# Nanobody substitutions against a Lysobacter carboxypeptidase regulatory-like domain

A histidine on a strand, flanked by valines and a proline, marked the nanobody's site on a carboxypeptidase regulatory-like domain-containing protein from Lysobacter. All structures and outcomes here were computed, with each effect judged by comparing modelled interfaces, and nothing was measured.

Target sequence: MKRSIFAVAAFSLLAFSAQAQQSAGNLMGYNKPGDTVEVSGVGTGYHREITVEAETGKWMIRQVPIGTYHIVVKHADGTADAPKGIAVKAGTTARIK

Starting nanobody: QVQLQESGGGLVQPGGSLRLSCAASGRTSGILYISWFRQAPGKEREFVAVARWRGGSAFYADSVQGRFTVSRDDAKNTVYLQMNSLKPEDTAVYYCAILSLNSALGFHPYWGQGTQVTVSA

A model of the two together, with the target as the first chain:
């Protein structure tokens, strides 16, 4: 039971320009292992997909620029949950229900 | 602003097929996803399908997986919902929708007016 984690914020920080100068927060949630969480920033071009790998279903994306995001949780069988919107605020962790 | 117009609804027998259209006009450049929802009498609006506005695959609610398919004509800013193997339970007003951001009001869906689909026994 080491580090069952986590998509690695470090690599995704090729996001451009002044990332160090912009406030960021985290996104997290619990979904079924094997689900894909697609995150798209409104008006920013931010786009990320992660696969839920942890047996607990926990996932987290760190260093997400502040802003508003569309979230689509897609299941391996081709189904999905209804799309959601969520705001990321500086220094917070926003939890997807 | 964007305008959404659904069309293609009608009366069909069980087992039949219909293709719905959702034409978007106006300010479409900010759309990321387009979704289909439906509302049967006396019920809450129910998610049917979601697709990226440009490119990518579509994903479906459990109740329609395998029977409904989303396709697009990007040149016409139009998304289609092909509905096969229709059942009486599919009777509803069908809406296309986008999720829109208004910085004063936060995050909210924008709907077309809907198109009636009736599957008669």
């Amino acid at each position: 039971m080491k580090r069952s984690i986590f998509a690695v914020a470090a690599f995704s920080l090729l996001a451009f320009s002044a990332q160090a100068q912009q406030s960021a927060g985290n996104l997290m949630g619990y979904n079924k292992p094997g689900d894909t969480v697609e995150v798209s920033g409104v008006g920013t071009g931010y786009h990320r997909e992660i696969t839920v790998e942890a047996e607990t279903g926990k996932w987290m994306i760190r260093q997400v620029p502040i802003g508003t995001y569309h979230i689509v949780v897609k299941h391996a069988d081709g189904t999905a949950d209804a799309p959601k919107g969520i705001a990321v605020k500086a220094g917070t962790t926003a939890r997807i229900k | 602003q964007v305008q959404l117009q659904e069309s293609g609804g009608g009366l069909v027998q069980p087992g039949g097929s219909l293709r719905l259209s959702c034409a978007a006009s106006g300010r479409t450049s900010g759309i990321l996803y387009i979704s289909w929802f439906r509302q049967a009498p006396g019920k809450e609006r129910e998610f049917v399908a979601v697709a990226r506005w440009r490119g990518g695959s579509a994903f479906y609610a459990d109740s329609v997986q395998g029977r409904f398919t989303v396709s697009r004509d990007d040149a016409k800013n139009t998304v289609y919902l092909q509905m096969n193997s229709l059942k009486p339970e599919d009777t509803a007003v069908y809406y296309c929708a986008i999720l829109s951001l208004n910085s004063a009001l936060g995050f909210h869906p924008y709907w077309g007016q809907g198109t009636q689909v009736t599957v008669s026994a």

Residues are numbered sequentially along each chain, without an antibody numbering scheme. Each variant was built on and compared with the best design so far, called the reference.

## L105G

Binder L105, in CDR3, had no steady target contact. With glycine there, the design was predicted to bind better and became the reference. G105 made no steady contact either, although binder L32 replaced L101 against target V42. The benefit may have come indirectly, through the loop's shape.

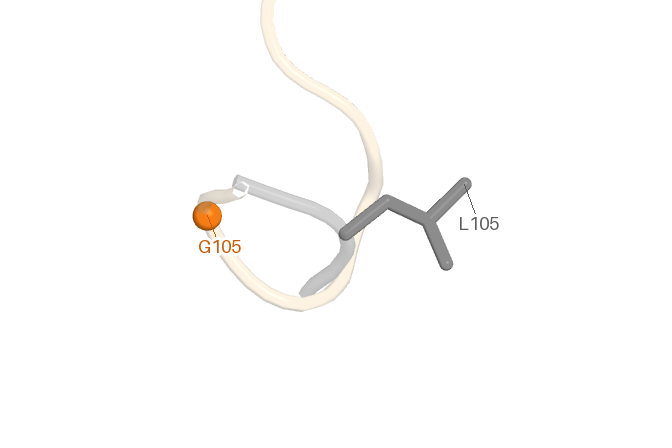
L105G with the old binder overlaid on the new pose, the old side chain gray and the new residue orange, and no target residue (otherwise blue) near enough to draw. These views use one predicted model apiece and draw its polar contacts as dashes; a bond that most other predictions lack is treated as absent in the text.

## L99F

In CDR3, binder L99 rested on target H70, P83 and K84. Computed binding went up with phenylalanine, which was carried forward. F99 only grazed H70, but binder L101 gained target V42, Y69 and H70, so the larger ring may have helped by repositioning its neighbor.

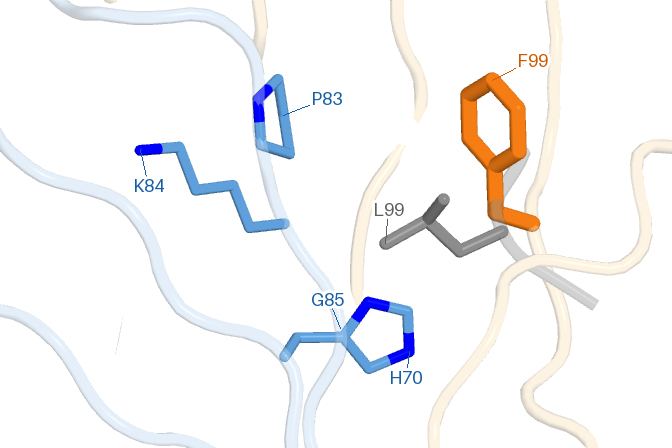
L99F beside target H70, P83, K84 and G85.

## Y33N

Binder Y33, in CDR1, hydrogen-bonded to target E38 and S40 and lay against H70 and V72. The asparagine variant ranked far worse. It could not be placed confidently, perhaps because a short amide could not cover the nonpolar surface around V72.

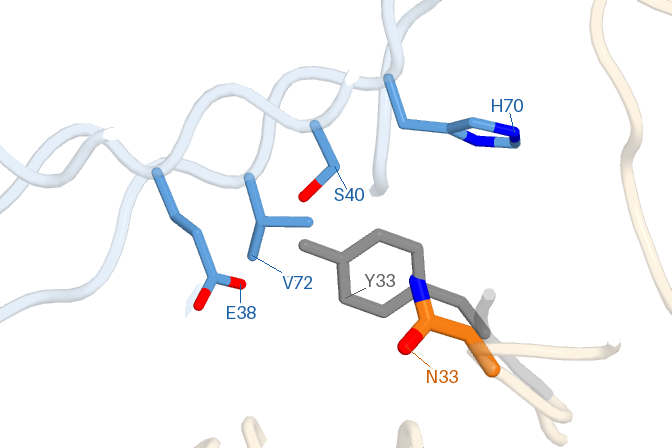
Y33N overlaid on the reference pose, with target E38, S40, H70 and V72.

## L32Y, F99L, A104D and H108F

Binder L32, in CDR1, touched target S40 and H70. In CDR3, F99 grazed target H70, A104 grazed A87, and H108 had no steady partner. Together the substitutions ranked worse. Y32 hydrogen-bonded to the target backbone at G41 and G43, and L99 met P83 and K84, while D104 and F108 found no partner. Contacts lost by binder Y33, F47 and D62 may have outweighed the gains.

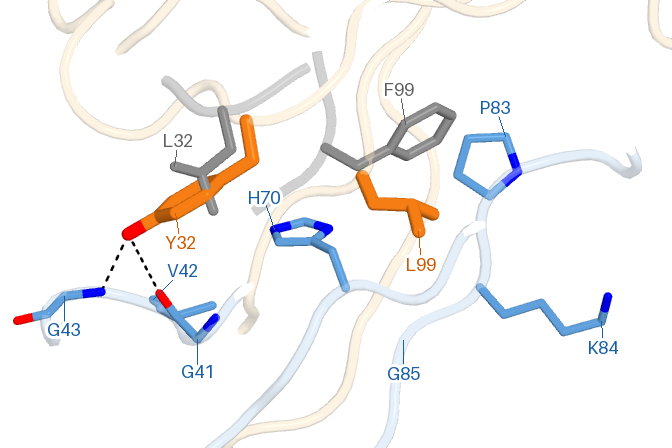
L32Y and F99L with target G41, V42, G43, H70, P83, K84 and G85.

## L101Q, S103L, A104F and F107D

Within CDR3, L101 lay on target V42, T68, Y69, H70 and G85, and F107 on P83, K84 and G85. Binder S103 and A104 brushed target A87, with S103 also near T68. This variant was predicted to bind far worse. Q101 only skimmed target G41 to T44, and the other new residues made no steady contact. Making two hydrophobic contact residues polar probably loosened the loop, though neither change was tested alone.

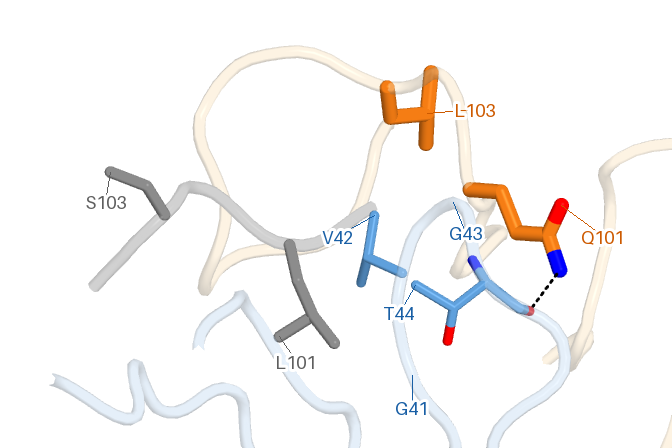
L101Q and S103L near target G41, V42, G43 and T44, with the old binder overlaid on the new pose.

## F99L, A104G, F107T and P109Y

Binder F99 and A104 lightly touched target H70 and A87, respectively, F107 covered P83 to G85, and P109 had no steady contact. The combination ranked better and became the reference.

The restored L99 sat on target H70, P83 and K84, while G104 brushed T68 and A87. Binder T107 leaned on target K84 and hydrogen-bonded to the G85 backbone, and Y109 rested on P83 and bonded to its backbone. Both hydroxyl-bearing residues plausibly suited this stretch of accessible backbone, but the credit belonged to the set.

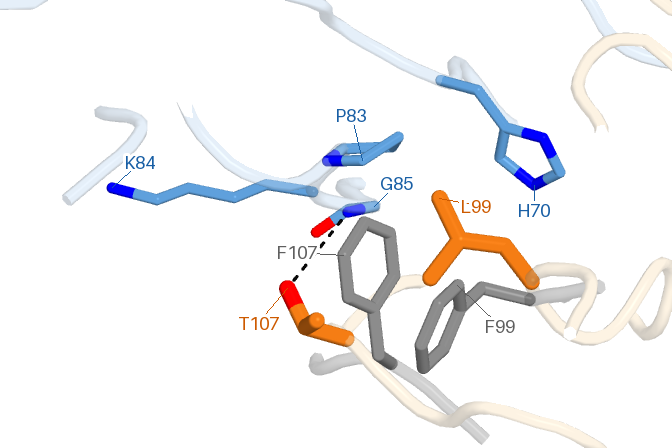
F107T and F99L near target H70, P83, K84 and G85, with the old binder overlaid on the new pose.

## L99H, S103Y, G104N and T107Y

Binder L99 contacted target H70, P83 and K84, S103 and G104 hovered near T68, and T107 held K84 and the G85 backbone. Computed binding went down sharply. H99 kept only target P83, and Y103 and N104 made glancing contact. Y107 touched more of the target, hydrogen-bonding to H70 and the K84 backbone, but binder L32, F37 and V50 each lost a contact. The bulkier loop may have unsettled the rest of the interface.

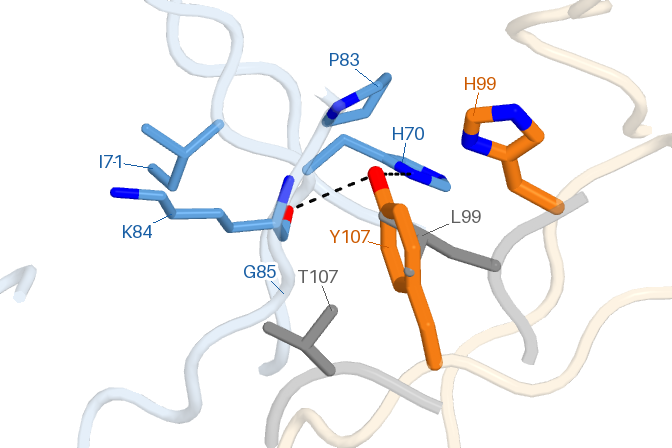
T107Y and L99H with target H70, I71, P83, K84 and G85.

## G106L

Binder G106, in CDR3, skimmed target G85 and I86. Leucine left computed binding about the same, and the reference stood. L106 made no steady contact, suggesting that it stayed clear of the interface.

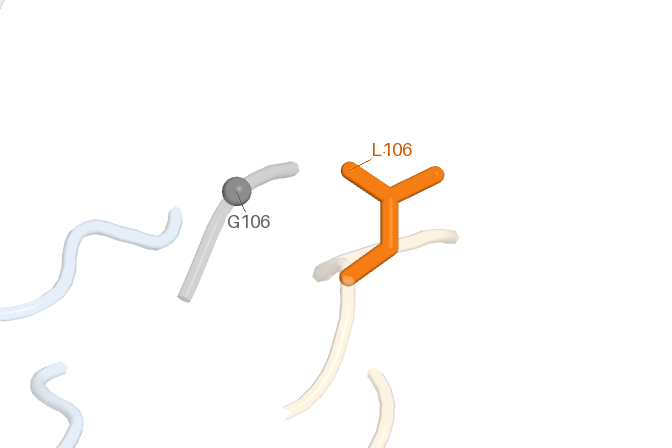
G106L with the old binder overlaid on the new pose and no target residue near enough to draw.

## G105L

Binder G105 now brushed target T68 and G85 to A87. Restoring leucine ranked about the same and was not adopted. L105 again had no steady partner, so glycine's earlier advantage apparently depended on the surrounding loop, which had since changed.

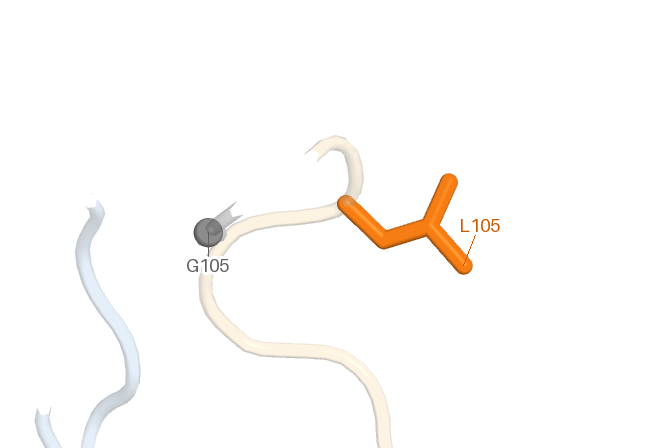
G105L with the old binder overlaid on the new pose and no target residue within drawing range.

## V50M

In CDR2, binder V50 sat against target V72 and P83. The methionine variant was predicted to bind far worse. M50 kept both partners, but binder Y33 lost target S40, and binder S100 lost its backbone hydrogen bond to H70. The longer side chain probably crowded a snug space and displaced nearby contacts.

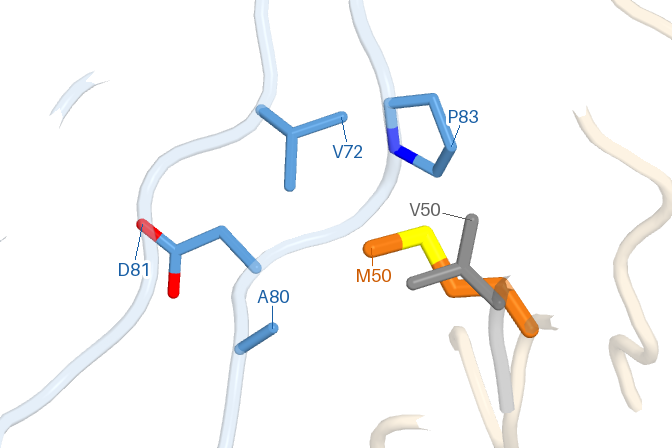
V50M with target V72, A80, D81 and P83.

## Y33R

Binder Y33 still bonded to target E38 and S40 while covering H70 and V72. With arginine, the design ranked far worse. No reliable pose emerged. Although arginine could in principle pair with E38, its charge may have been poorly suited to the adjoining nonpolar surface.

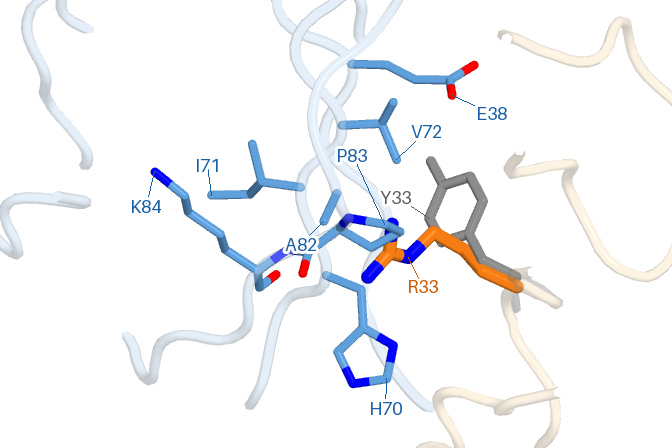
Y33R overlaid on the reference pose, with target E38, H70, I71, V72, A82, P83 and K84.

## Y33H

Histidine replaced the same binder tyrosine, which spanned target E38, S40, H70 and V72. Predicted binding held about level, and tyrosine stayed. H33 retained a hydrogen bond to E38 and contact with V72, so a smaller ring seemed sufficient.

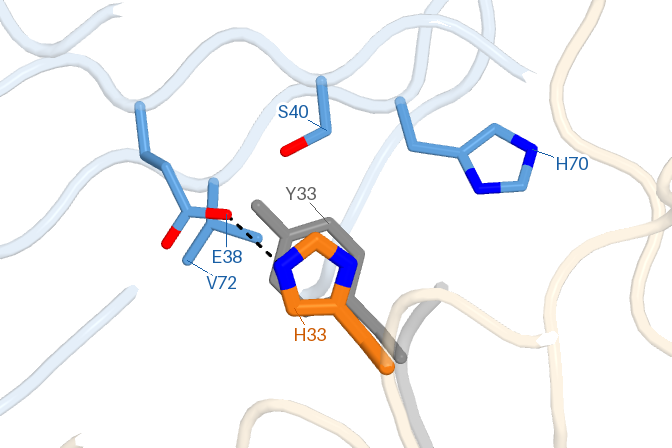
Y33H with target E38, S40, H70 and V72.

## S100A, G106R, T107F and Y109D

In CDR3, the S100 backbone hydrogen-bonded to target H70, and G106 skimmed G85 and I86. Binder T107 and Y109 bonded to the target backbone at G85 and P83. Computed binding fell steeply. A100, R106 and D109 had no steady contacts, while F107 lay on target V42, T68 to H70, G85 and I86. The loop appeared to have rearranged at the cost of those bonds, with no single cause isolated.

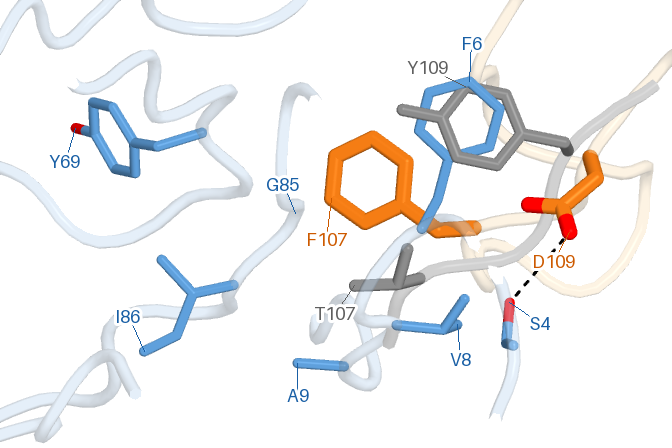
T107F and Y109D with target S4, F6, V8, A9, Y69, G85 and I86, the old binder overlaid on the new pose.

## G106R

Arginine alone replaced binder G106, which had only brushed target G85 and I86. The variant ranked far worse, and its placement was uncertain. Since leucine had been tolerated, arginine's charge or reach was a likelier cause than the loss of glycine, though the contacts offered no explanation.

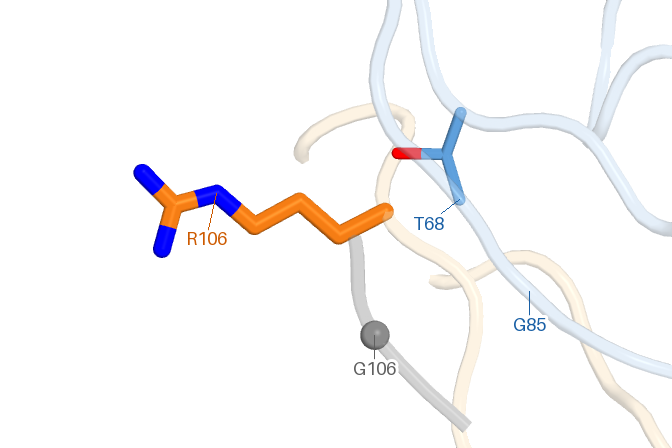
G106R overlaid on the reference pose, with target T68 and G85.

## L32F, S100K, G106D and T107F

Binder L32 touched target S40, V42 and H70, and the S100 backbone bonded to H70. Binder G106 and T107 lay along target K84 to I86. The set was predicted to bind far worse. F32 kept V42 and H70, K100 and D106 had no steady partners, and F107 again spread toward target V42 and T68. Its broad contact evidently did not offset the other changes, which included lost hydrogen bonds to H70 and G85.

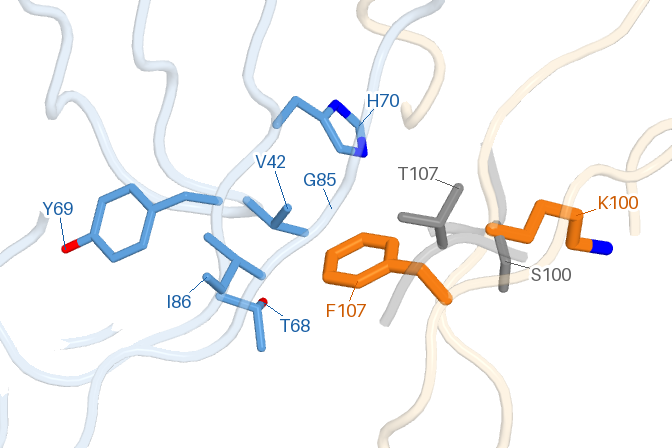
T107F and S100K with target V42, T68, Y69, H70, G85 and I86, the old binder overlaid on the new pose.

## Y33D

Aspartate took the place of binder Y33, whose partners were target E38, S40, H70 and V72. Computed binding went down heavily. The model found no convincing pose, plausibly because a short acid would leave V72 uncovered and repel E38.

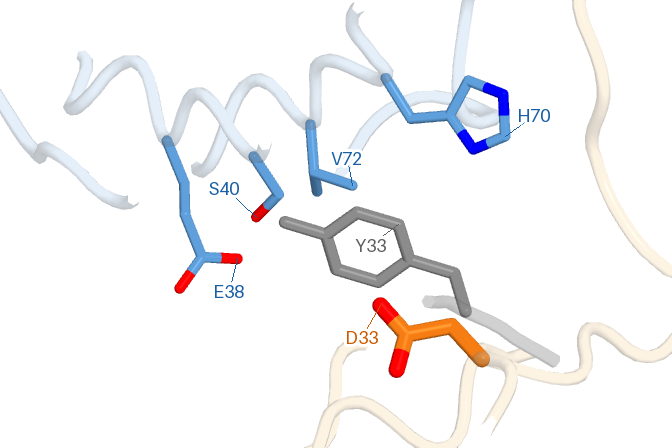
Y33D overlaid on the reference pose, with target E38, S40, H70 and V72.

## G105V

Binder G105 lay lightly against target T68 and G85 to A87. Valine ranked about the same, leaving the reference unchanged. Like leucine, it made no steady contact, consistent with a peripheral position.

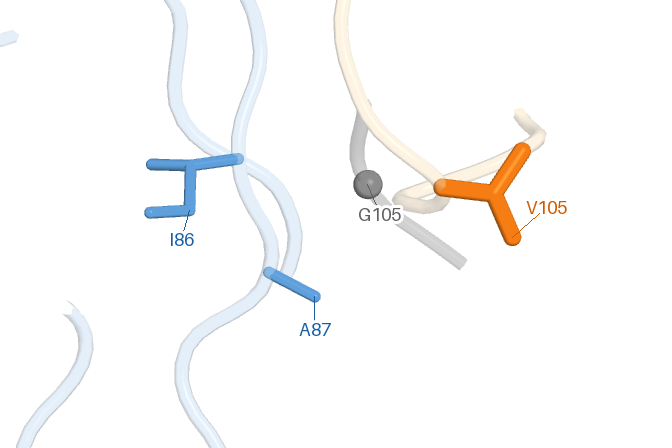
G105V near target I86 and A87.

## Y33L

Leucine replaced binder Y33, removing the hydroxyl available to target E38 and S40 and the ring over H70 and V72. The variant was predicted to bind about as well and was not carried forward. L33 rested on target V72 and P83 without hydrogen bonds. Contact with V72, shared by tyrosine, histidine and leucine, therefore seemed to matter more than polar bonding.

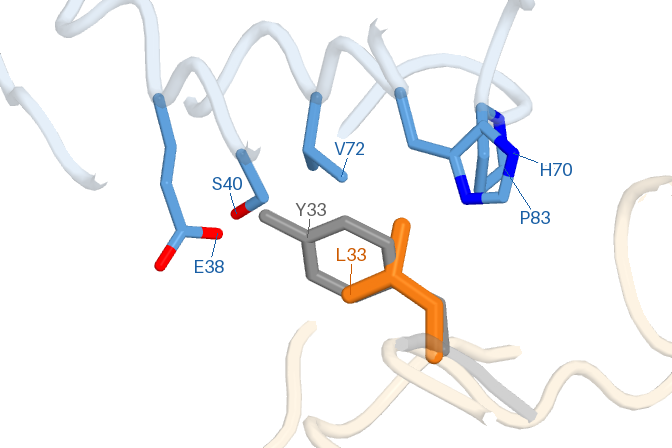
Y33L with target E38, S40, H70, V72 and P83.

## F59E

Binder F59, in CDR2, lay across target K74, G78 and A80. The glutamate variant ranked far worse and could not be positioned with confidence. A possible salt bridge to K74 apparently could not replace a flat ring against the lysine's carbon chain and the small loop residues.

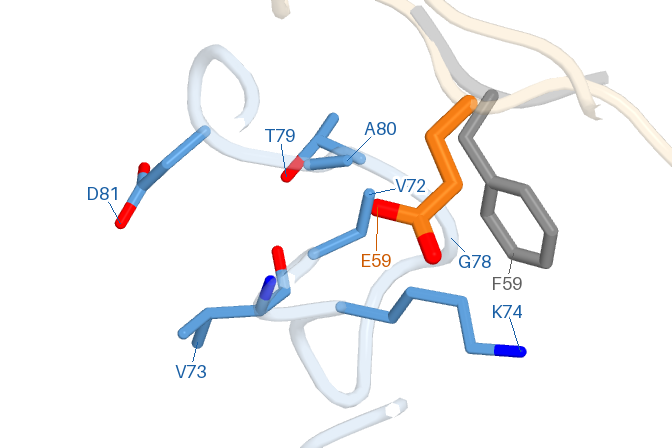
F59E overlaid on the reference pose, with target V72, V73, K74, G78, T79, A80 and D81.

## The resulting design

The best design was the reference established by F99L, A104G, F107T and P109Y. It ranked far better than the start and had a confidently predicted interface. Because position 99 had returned to leucine, its net substitutions were A104G, L105G, F107T and P109Y, all in CDR3.

Final nanobody: QVQLQESGGGLVQPGGSLRLSCAASGRTSGILYISWFRQAPGKEREFVAVARWRGGSAFYADSVQGRFTVSRDDAKNTVYLQMNSLKPEDTAVYYCAILSLNSGGGTHYYWGQGTQVTVSA

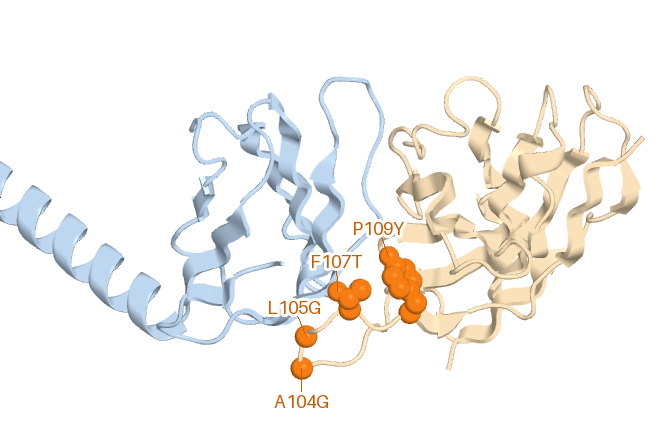
The final complex, with the target pale blue, the binder pale orange and side chains differing from the start as orange spheres.

## What this target wants

The predictions favored close nonpolar cover of target H70, V72 and P83. Binder position 33 accepted tyrosine, histidine or leucine, but not asparagine, aspartate or arginine. Compact valine was preferred to methionine at 50, and phenylalanine to glutamate at 59. Leucine and phenylalanine each served at 99, depending on the surrounding loop.

In the favored CDR3, L101 covered target V42, the S100 backbone bonded to H70, and T107 and Y109 bonded to the target backbone at G85 and P83, although none was tested alone. Binder positions 105 and 106 tolerated the aliphatic residues tried without benefiting from them. Other modelled contacts that were never varied included the salt bridge from binder R52 to target E38, and framework contacts from F37, F47, Y60 and Q65 along the target's D77 to P83 loop.

The predictions argued against charged residues at binder positions 33 and 59, arginine at 106, and added bulk that gained local contacts while disturbing the fit around target H70 and V72.